# Mutations in an antibody Fv designed against an Lrp/AsnC family regulator

The target is an Lrp/AsnC family transcriptional regulator from the TACK group.

Target sequence: MLEAFIAVSVRPSSTTDLKRSFSANEKIKEVFYVTGEFDFLMKVEAANTFELAKIIEGLRSQEGVENTVTFIVLEKLK

Starting Fv, with heavy and light chains each numbered sequentially: VH: EVQLVQSGAEVKKPGESLKISCKGSGYTFTNSGIGWVRQMPGKGLEWMGIIYLTDSVTRYSPSFQGQVTISADKSITTAYLQWSSLKASDTAMYYCARGLGGSPDQGSYWGQGTLVTVSS VL: DIVMTQTPLSSPVTLGQPASISCRSSQSLVYKLGNNYLSWLQQRPGQPPRLLIYKNKPADSGVPDRFSGSGAGTDFTLKISRVEAEDVGVYYCMQGLQLPLTFGGGTKVEIK

The predicted pose of the binder on its target:
């Protein structure tokens, strides 16, 4: 079981609709609208790297998503 | 390859209904949005609205709210634009588009257009 | 709604010479990190529009080097360094900052 965080940047005209769709996406365990370089930070879980890649491709194909950066968790410290 | 294929040209009379289609292929249709753009003869481009296929929610330009209906059938990867009662002023070219505002990773693709002519 | 104003309306150009198209928005198109959410579309005669420039950069590798976008805030320019016959058409700016998405009125580029 892989845990990963995905930072997502979006086109501003799509923010409201992406908040709605990300909140309803069952593959996303937690999602936050954040300050800084990215617009959303989300936590996902996947059985393997293949499944993680499918989640990432699903996100990148959504209207208004511009970029994603994935952080695979190596160790949970707390 | 990504393609958006629209239904053929229509010649209609005022008061008639019409539903035109936009079929997507070569990508995961259900994750994207489909926007509609009007181009009146000899005029510029006007954004009409969008349907987000993840949840079938629509957004309309205020100029088109209540004038048209945008919908989709995910099972056949097709979006629709429809009028309940056409006017002569609806004569225009209608385009569907994916990634209309820009998308460096997923691209921006347009249908070939559907010419709608409404005349007595 | 963000109003987009293009000038000139028509740009007749001698083949091989530069063309310059201006677009002004009624409010700033800047968002996080200095990104300007302005796009340029090209519509050749009888064809659908094509995304040409996105955030002042070519939309894809198929966009010829002679096209460049510049500007920030409310004032933007599309330049064609050496106009070719295939560049004839209408060019539109479009803002992606907020809904409704809005377009400039278009600039027709033609060979004189």
């Amino acid at each position: 079981m892989l845990e990963a965080f995905i930072a997502v940047s979006v086109r501003p005209s799509s923010t409201t609709d992406l908040k709605r769709s990300f909140s309803a996406n069952e593959k996303i365990k937690e999602v936050f609208y954040v300050t800084g370089e990215f617009d959303f930070l989300m936590k996902v879980e996947a059985a393997n790297t293949f499944e993680l890649a499918k989640i990432i491709e699903g996100l990148r194909s959504q209207e208004g998503v511009e970029n994603t950066v994935t952080f695979i968790v190596l160790e949970k410290l707390k | 390859e990504v393609q958006l294929v629209q239904s053929g040209a229509e010649v209609k009379k005022p008061g008639e209904s019409l539903k035109i289609s936009c079929k997507g292929s070569g990508y995961t249709f259900t994750n994207s949005g489909i926007g509609w753009v009007r181009q009146m003869p000899g005029k510029g481009l006007e954004w009409m609205g969008i349907i987000y296929l993840t949840d079938s929610v629509t957004r309309y330009s205020p100029s088109f709210q209540g004038q048209v209906t945008i919908s989709a059938d995910k099972s056949i990867t097709t979006a629709y634009l429809q009028w309940s009662s056409l006017k002569a002023s609806d004569t225009a070219m209608y385009y569907c588009a994916r990634g209309l505002g820009g998308s460096p990773d997923q691209g921006s693709y347009w249908g070939q257009g559907t010419l709608v002519t409404v005349s007595s | 709604d963000i109003v987009m104003t293009q000038t000139p309306l028509s740009s007749p150009v001698t083949l091989g010479q530069p063309a310059s198209i201006s677009c002004r928005s009624s409010q700033s198109l800047v968002y996080k990190l200095g990104n300007n959410y302005l796009s340029w579309l090209q519509q050749r005669p009888g064809q659908p529009p094509r995304l040409l420039i996105y955030k002042n950069k070519p939309a894809d590798s198929g966009v010829p080097d002679r096209f460049s976008g510049s500007g920030a805030g409310t004032d933007f320019t599309l330049k064609i360094s050496r106009v070719e016959a295939e560049d004839v058409g209408v060019y539109y700016c479009m803002q992606g900052l907020q809904l409704p998405l809005t377009f400039g009125g278009g600039t027709k580029v033609e060979i004189k």

All structures here are computed, so every effect on binding is a prediction rather than a measurement.

## 1. Heavy Q106→D

Heavy Q106 in CDR-H3 rests against target R60 and S61. Should Q106→D be adopted, the target is predicted to be held more weakly. The shorter aspartate only grazes S61, which suggests that lost packing is the cost. The starting Fv remains the working design.

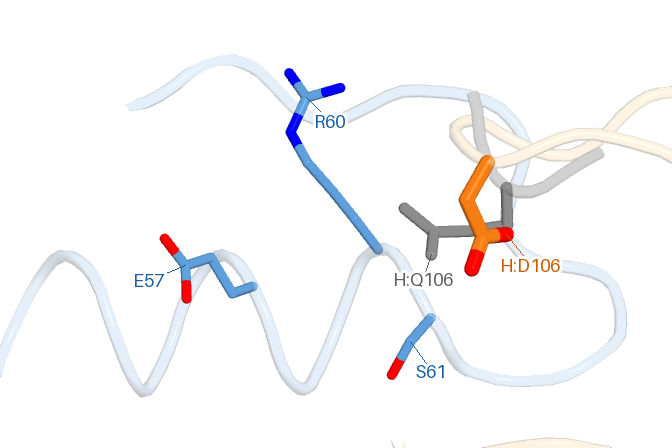
Heavy Q106→D near target E57, R60 and S61, with the old side chain gray, the new one orange and target residues blue. These views use one predicted model apiece and draw its polar contacts as dashes; some don't hold up in repeat predictions, and the text doesn't count them.

## 2. Light K32→V

Light K32 in CDR-L1 hydrogen-bonds to the backbone of target V34, G36 and F38 and forms a salt bridge with D39. Bearing K32→V, the binder is expected to bind far less strongly. No reliable pose emerges, probably because valine has neither the reach nor the charged amine that these contacts require.

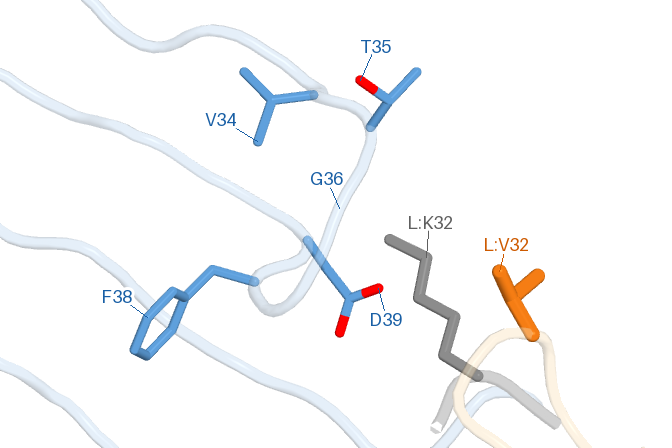
Light K32→V, overlaid on the earlier pose, with target V34, T35, G36, F38 and D39.

## 3. Heavy P104→R

Heavy P104 in CDR-H3 just brushes target E66. Predicted binding after P104→R is about on par with that of the working design, and proline stays. Arginine finds no stable partner despite the nearby acid, while heavy D105 loses packing against target R60 and light Y37 loses E66.

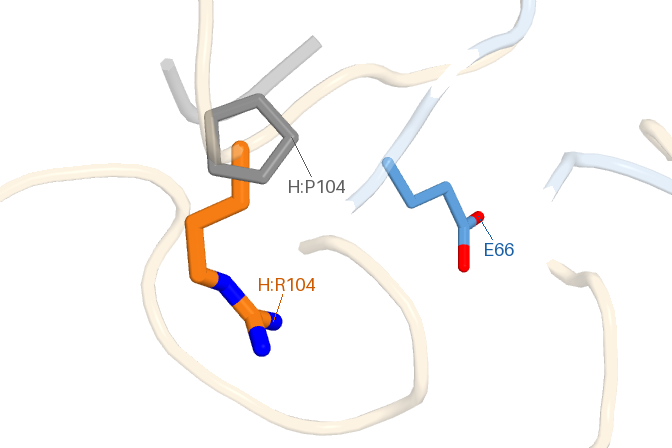
Heavy P104→R near target E66.

## 4. Light Y31→S

Light Y31 in CDR-L1 lies against target P12. Carrying Y31→S, the binder forms a modelled interaction far weaker than that of the working design. The mutant cannot be placed with confidence. Aromatic rings pack well against proline, and serine is probably too small to substitute.

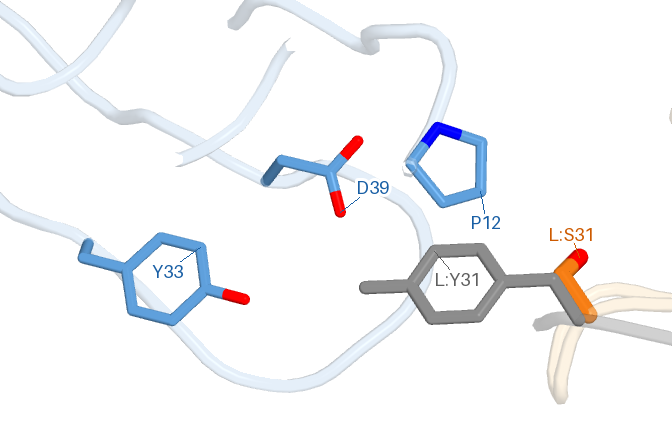
Light Y31→S, overlaid on the earlier pose, with target P12, Y33 and D39.

## 5. Heavy D105→N

Heavy D105 in CDR-H3 meets target R60 through packing and a salt bridge. With D105→N in place, the binder is predicted to outbind the working design. Asparagine keeps the packing and hydrogen-bonds to R60 and the backbone of target V65 and E66, while heavy P104 settles against E66. The amide, unlike the carboxylate, can donate hydrogen bonds, which may outweigh the lost salt bridge. The mutation is carried forward.

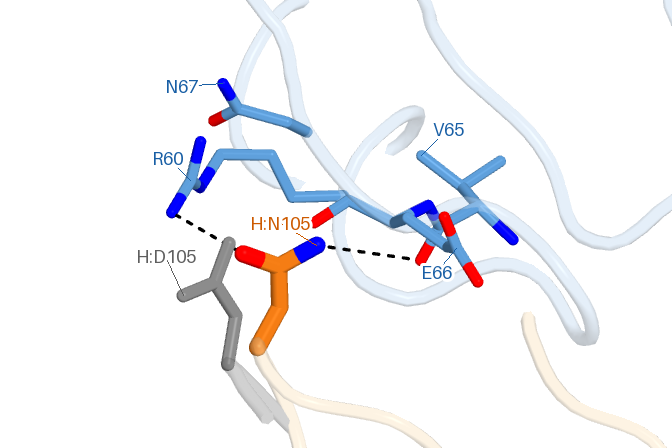
Heavy D105→N with target R60, V65, E66 and N67.

## 6. Heavy G99→L

Heavy G99 in CDR-H3 hydrogen-bonds through its backbone to target E63. Taken alone, the G99→L mutant is expected to bind far less tightly than the working design. Leucine makes no lasting contact, and heavy G102, P104 and N105 lose interactions with target R11, E66 and R60, respectively. The added bulk probably distorts the loop.

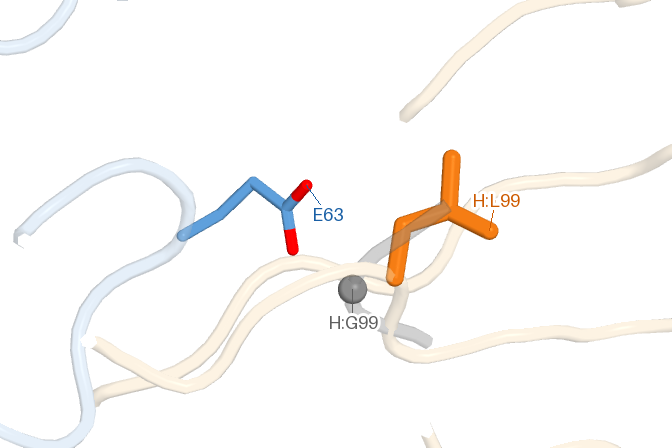
Heavy G99→L near target E63.

## 7. Light Y31→N

In the working design, light Y31 touches target P12 and also hydrogen-bonds to Y33 and D39. Should Y31→N be adopted, the predicted hold on the target will be far weaker. As with serine, no dependable pose results, suggesting that a small polar group cannot replace the ring.

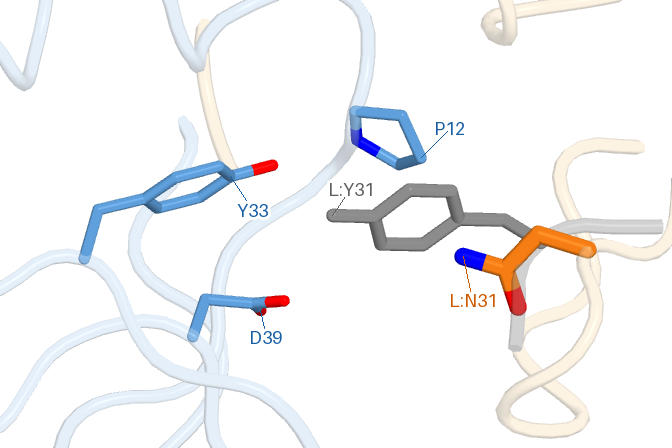
Light Y31→N, overlaid on the earlier pose, with target P12, Y33 and D39.

## 8. Light Y37→M

Light Y37 in CDR-L1 contacts target R11, P12 and E66, hydrogen-bonding to the last. Bearing Y37→M, the binder binds with roughly unchanged computed strength. Methionine retains only the P12 contact, so the others may contribute little. The working design keeps tyrosine.

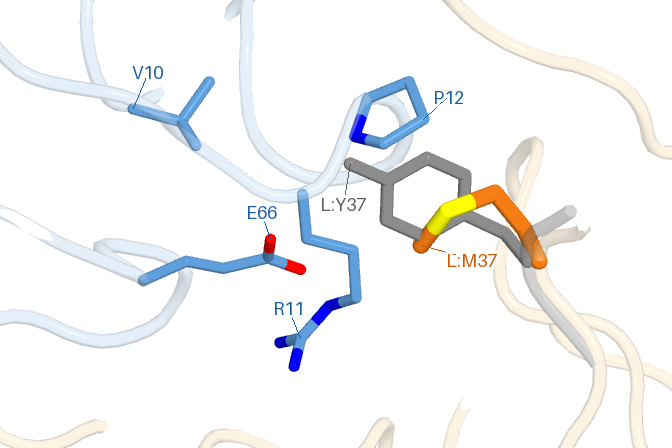
Light Y37→M with target V10, R11, P12 and E66.

## 9. Heavy Q106→R

Heavy Q106 now rests on target S61. Predicted binding after Q106→R is worse than that of the working design. Arginine forms a salt bridge with target E57, packs against R60 and S61, and bonds to the R60 backbone. However, heavy N105, light Y31 and light K32 lose hydrogen bonds, which may outweigh the local gains.

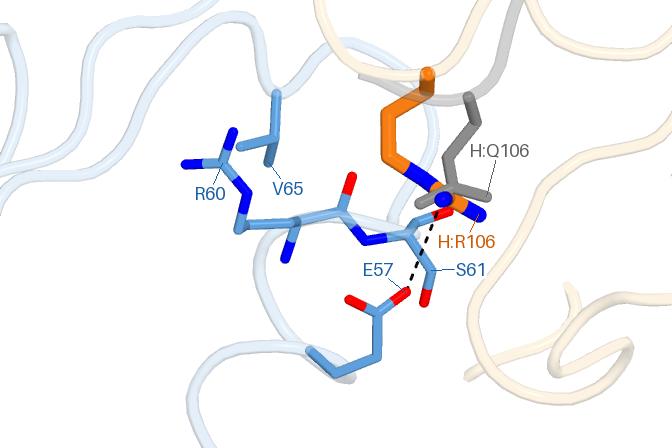
Heavy Q106→R with target E57, R60, S61 and V65.

## 10. Heavy G101→R

Heavy G101 in CDR-H3 makes marginal contact with target R11. Carrying G101→R, the binder forms a weaker modelled interaction than the working design does. Arginine hydrogen-bonds to target S13 and S14 and pairs with E63, but presses against the positively charged R11. Repulsion and lost packing by heavy I50, Y52 and T54 are the likely costs.

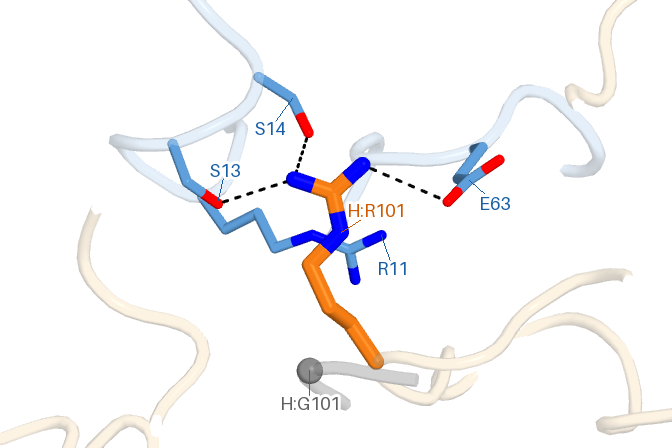
Heavy G101→R with target R11, S13, S14 and E63.

## 11. Light L101→Y

Light L101 in CDR-L3 scarcely reaches target S13. With L101→Y in place, the modelled binder appears to outbind the working design. Tyrosine packs against S13 and hydrogen-bonds to it and to target R11, which also gains a bond from light Y54. A longer, hydroxyl-tipped side chain seems to suit this polar patch, despite some hydrogen bonds lost elsewhere. The mutation is carried forward.

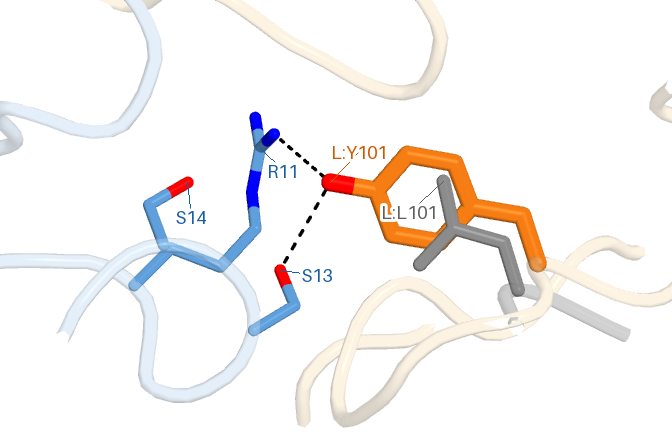
Light L101→Y with target R11, S13 and S14.

## 12. Heavy V57→S, N105→D and Q106→G

Heavy V57 in CDR-H2 touches target R20, heavy N105 bonds to target R60, V65 and E66, and heavy Q106 rests on target S61. Taken together, V57→S, N105→D and Q106→G are predicted to give far weaker binding than the working design. Serine hydrogen-bonds to R20, but neither new CDR-H3 residue holds a steady contact. That loss plausibly explains the result, although the individual effects cannot be separated.

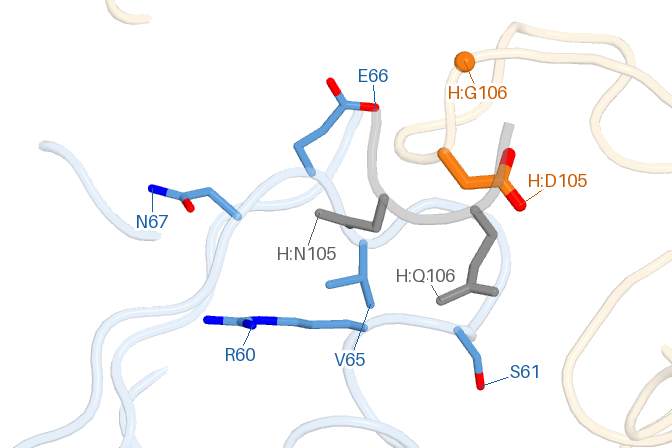
Heavy N105→D and Q106→G with target R60, S61, V65, E66 and N67.

## 13. Light Y54→R

Light Y54, a framework residue, hydrogen-bonds to target R11 and E66 and packs against E66. Should Y54→R be adopted, the target is expected to be held more weakly. Arginine forms a salt bridge with E66 but sits close to R11, so repulsion and lost ring packing probably outweigh the gain.

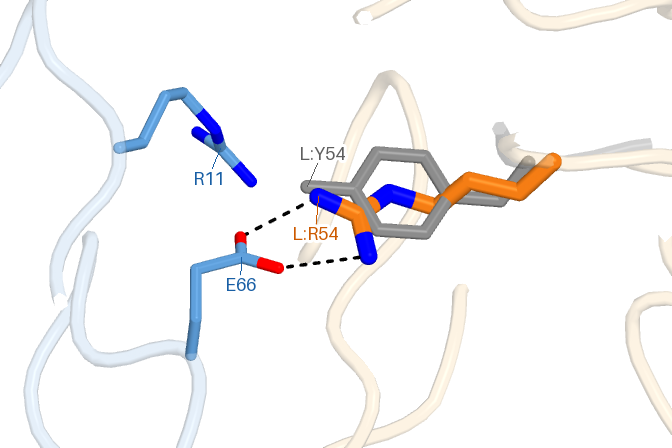
Light Y54→R with target R11 and E66.

## 14. Light K55→Y

Light K55 in CDR-L2 forms a salt bridge with target E66. Bearing K55→Y, the binder is predicted to bind less strongly. Tyrosine offers E66 a hydrogen bond instead, and light Y54 loses its E66 packing and its bond to target R11. A positive charge seems better suited here.

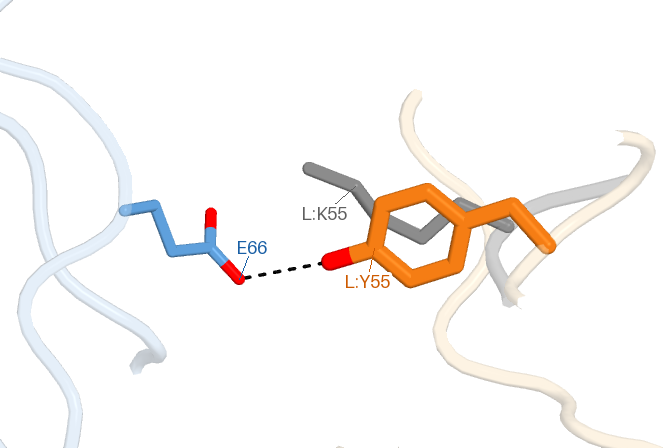
Light K55→Y with target E66.

## 15. Light G96→K

Light G96 in CDR-L3 hydrogen-bonds through its backbone to target S13. Computed binding after G96→K is worse than that of the working design. Lysine keeps that bond and pairs with target E63, but lies against R11, which loses its bonds to heavy G102 and light Y54. Positive charge beside R11 is again the likely problem.

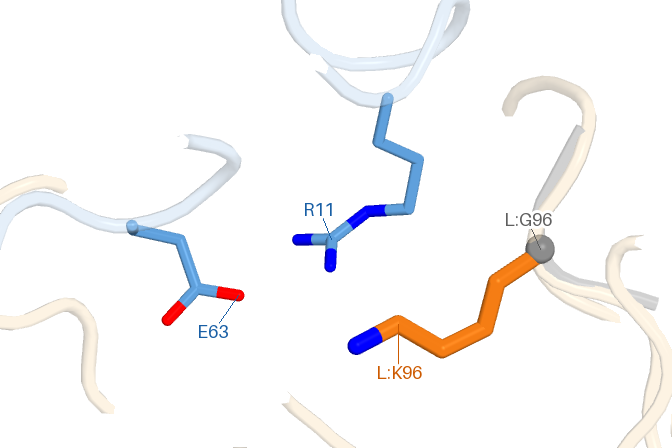
Light G96→K with target R11 and E63.

## 16. Heavy T54→I

Heavy T54 in CDR-H2 now only skims target S21. Carrying T54→I, the binder forms a stronger predicted interaction than the working design does. Isoleucine packs against target Q62, and light K32 regains a bond to the target V34 backbone. The larger nonpolar side chain may fit Q62 more closely. The mutation is carried forward.

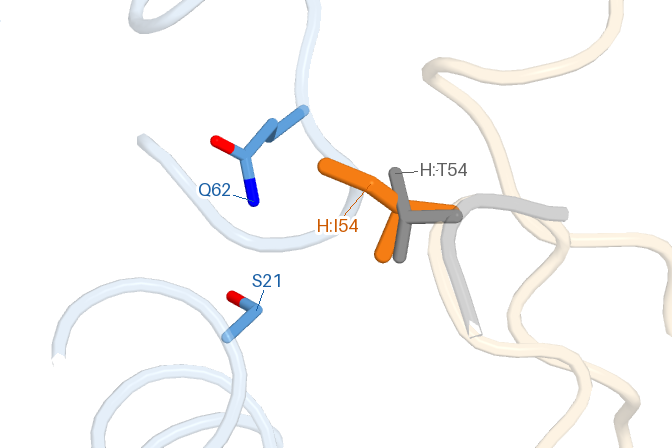
Heavy T54→I with target S21 and Q62.

## 17. Heavy N105→L, heavy Q106→R and light L99→Y

Heavy N105 bonds to target R60, V65 and E66, heavy Q106 touches target S61, and light L99 in CDR-L3 touches target S13. With N105→L, Q106→R and L99→Y in place, the binder is expected to outbind the working design. Leucine packs against target R60, V65, E66 and N67, arginine touches S61 and bonds to its backbone, and tyrosine stays against S13. Broader packing may compensate for the lost amide bonds, but no single mutation can be credited, and Q106→R alone was unfavorable in an earlier background. All three are kept.

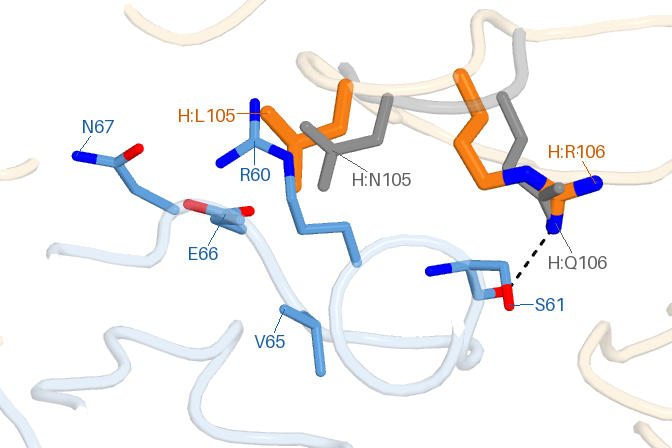
Heavy N105→L and Q106→R with target R60, S61, V65, E66 and N67.

## Final design and target preferences

The best design combines heavy T54→I, D105→L and Q106→R with light L99→Y and L101→Y. Its interface is confidently modelled, and it is predicted to bind far better than the starting Fv.

Final sequence: VH: EVQLVQSGAEVKKPGESLKISCKGSGYTFTNSGIGWVRQMPGKGLEWMGIIYLIDSVTRYSPSFQGQVTISADKSITTAYLQWSSLKASDTAMYYCARGLGGSPLRGSYWGQGTLVTVSS VL: DIVMTQTPLSSPVTLGQPASISCRSSQSLVYKLGNNYLSWLQQRPGQPPRLLIYKNKPADSGVPDRFSGSGAGTDFTLKISRVEAEDVGVYYCMQGLQYPYTFGGGTKVEIK

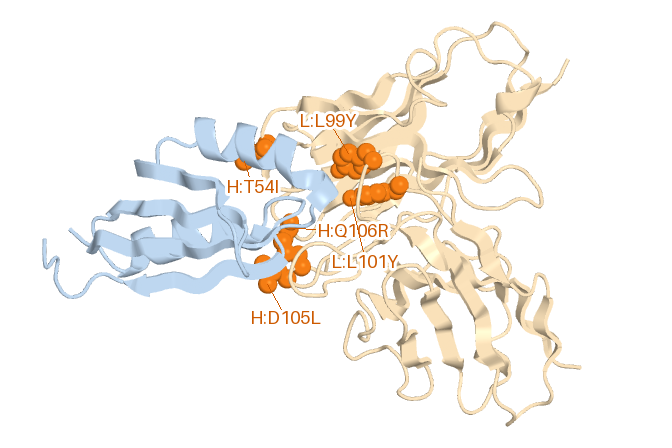
The final complex, with the target pale blue, the binder pale orange and side chains that differ from the start as orange spheres.

In the light chain, the predictions favor an aromatic ring at 31 against target P12, and lysine at 32 reaching target D39 and the nearby backbone. They also favor tyrosine at light 54 and lysine at light 55 beside target E66, and tyrosine at light 101 beside target S13.

In the heavy chain, they favor glycine at 99 and isoleucine at 54, the latter against target Q62. Heavy 105 appears best served by an uncharged side chain spanning target R60, V65 and E66, either asparagine or leucine, the latter tested only in combination.

The predictions argue against shrinking light Y31 or K32, adding bulk at heavy G99, and placing positive charge beside target R11. Mutants that put such a charge at heavy 101, light 54 or light 96 all gain a salt bridge yet lose predicted affinity.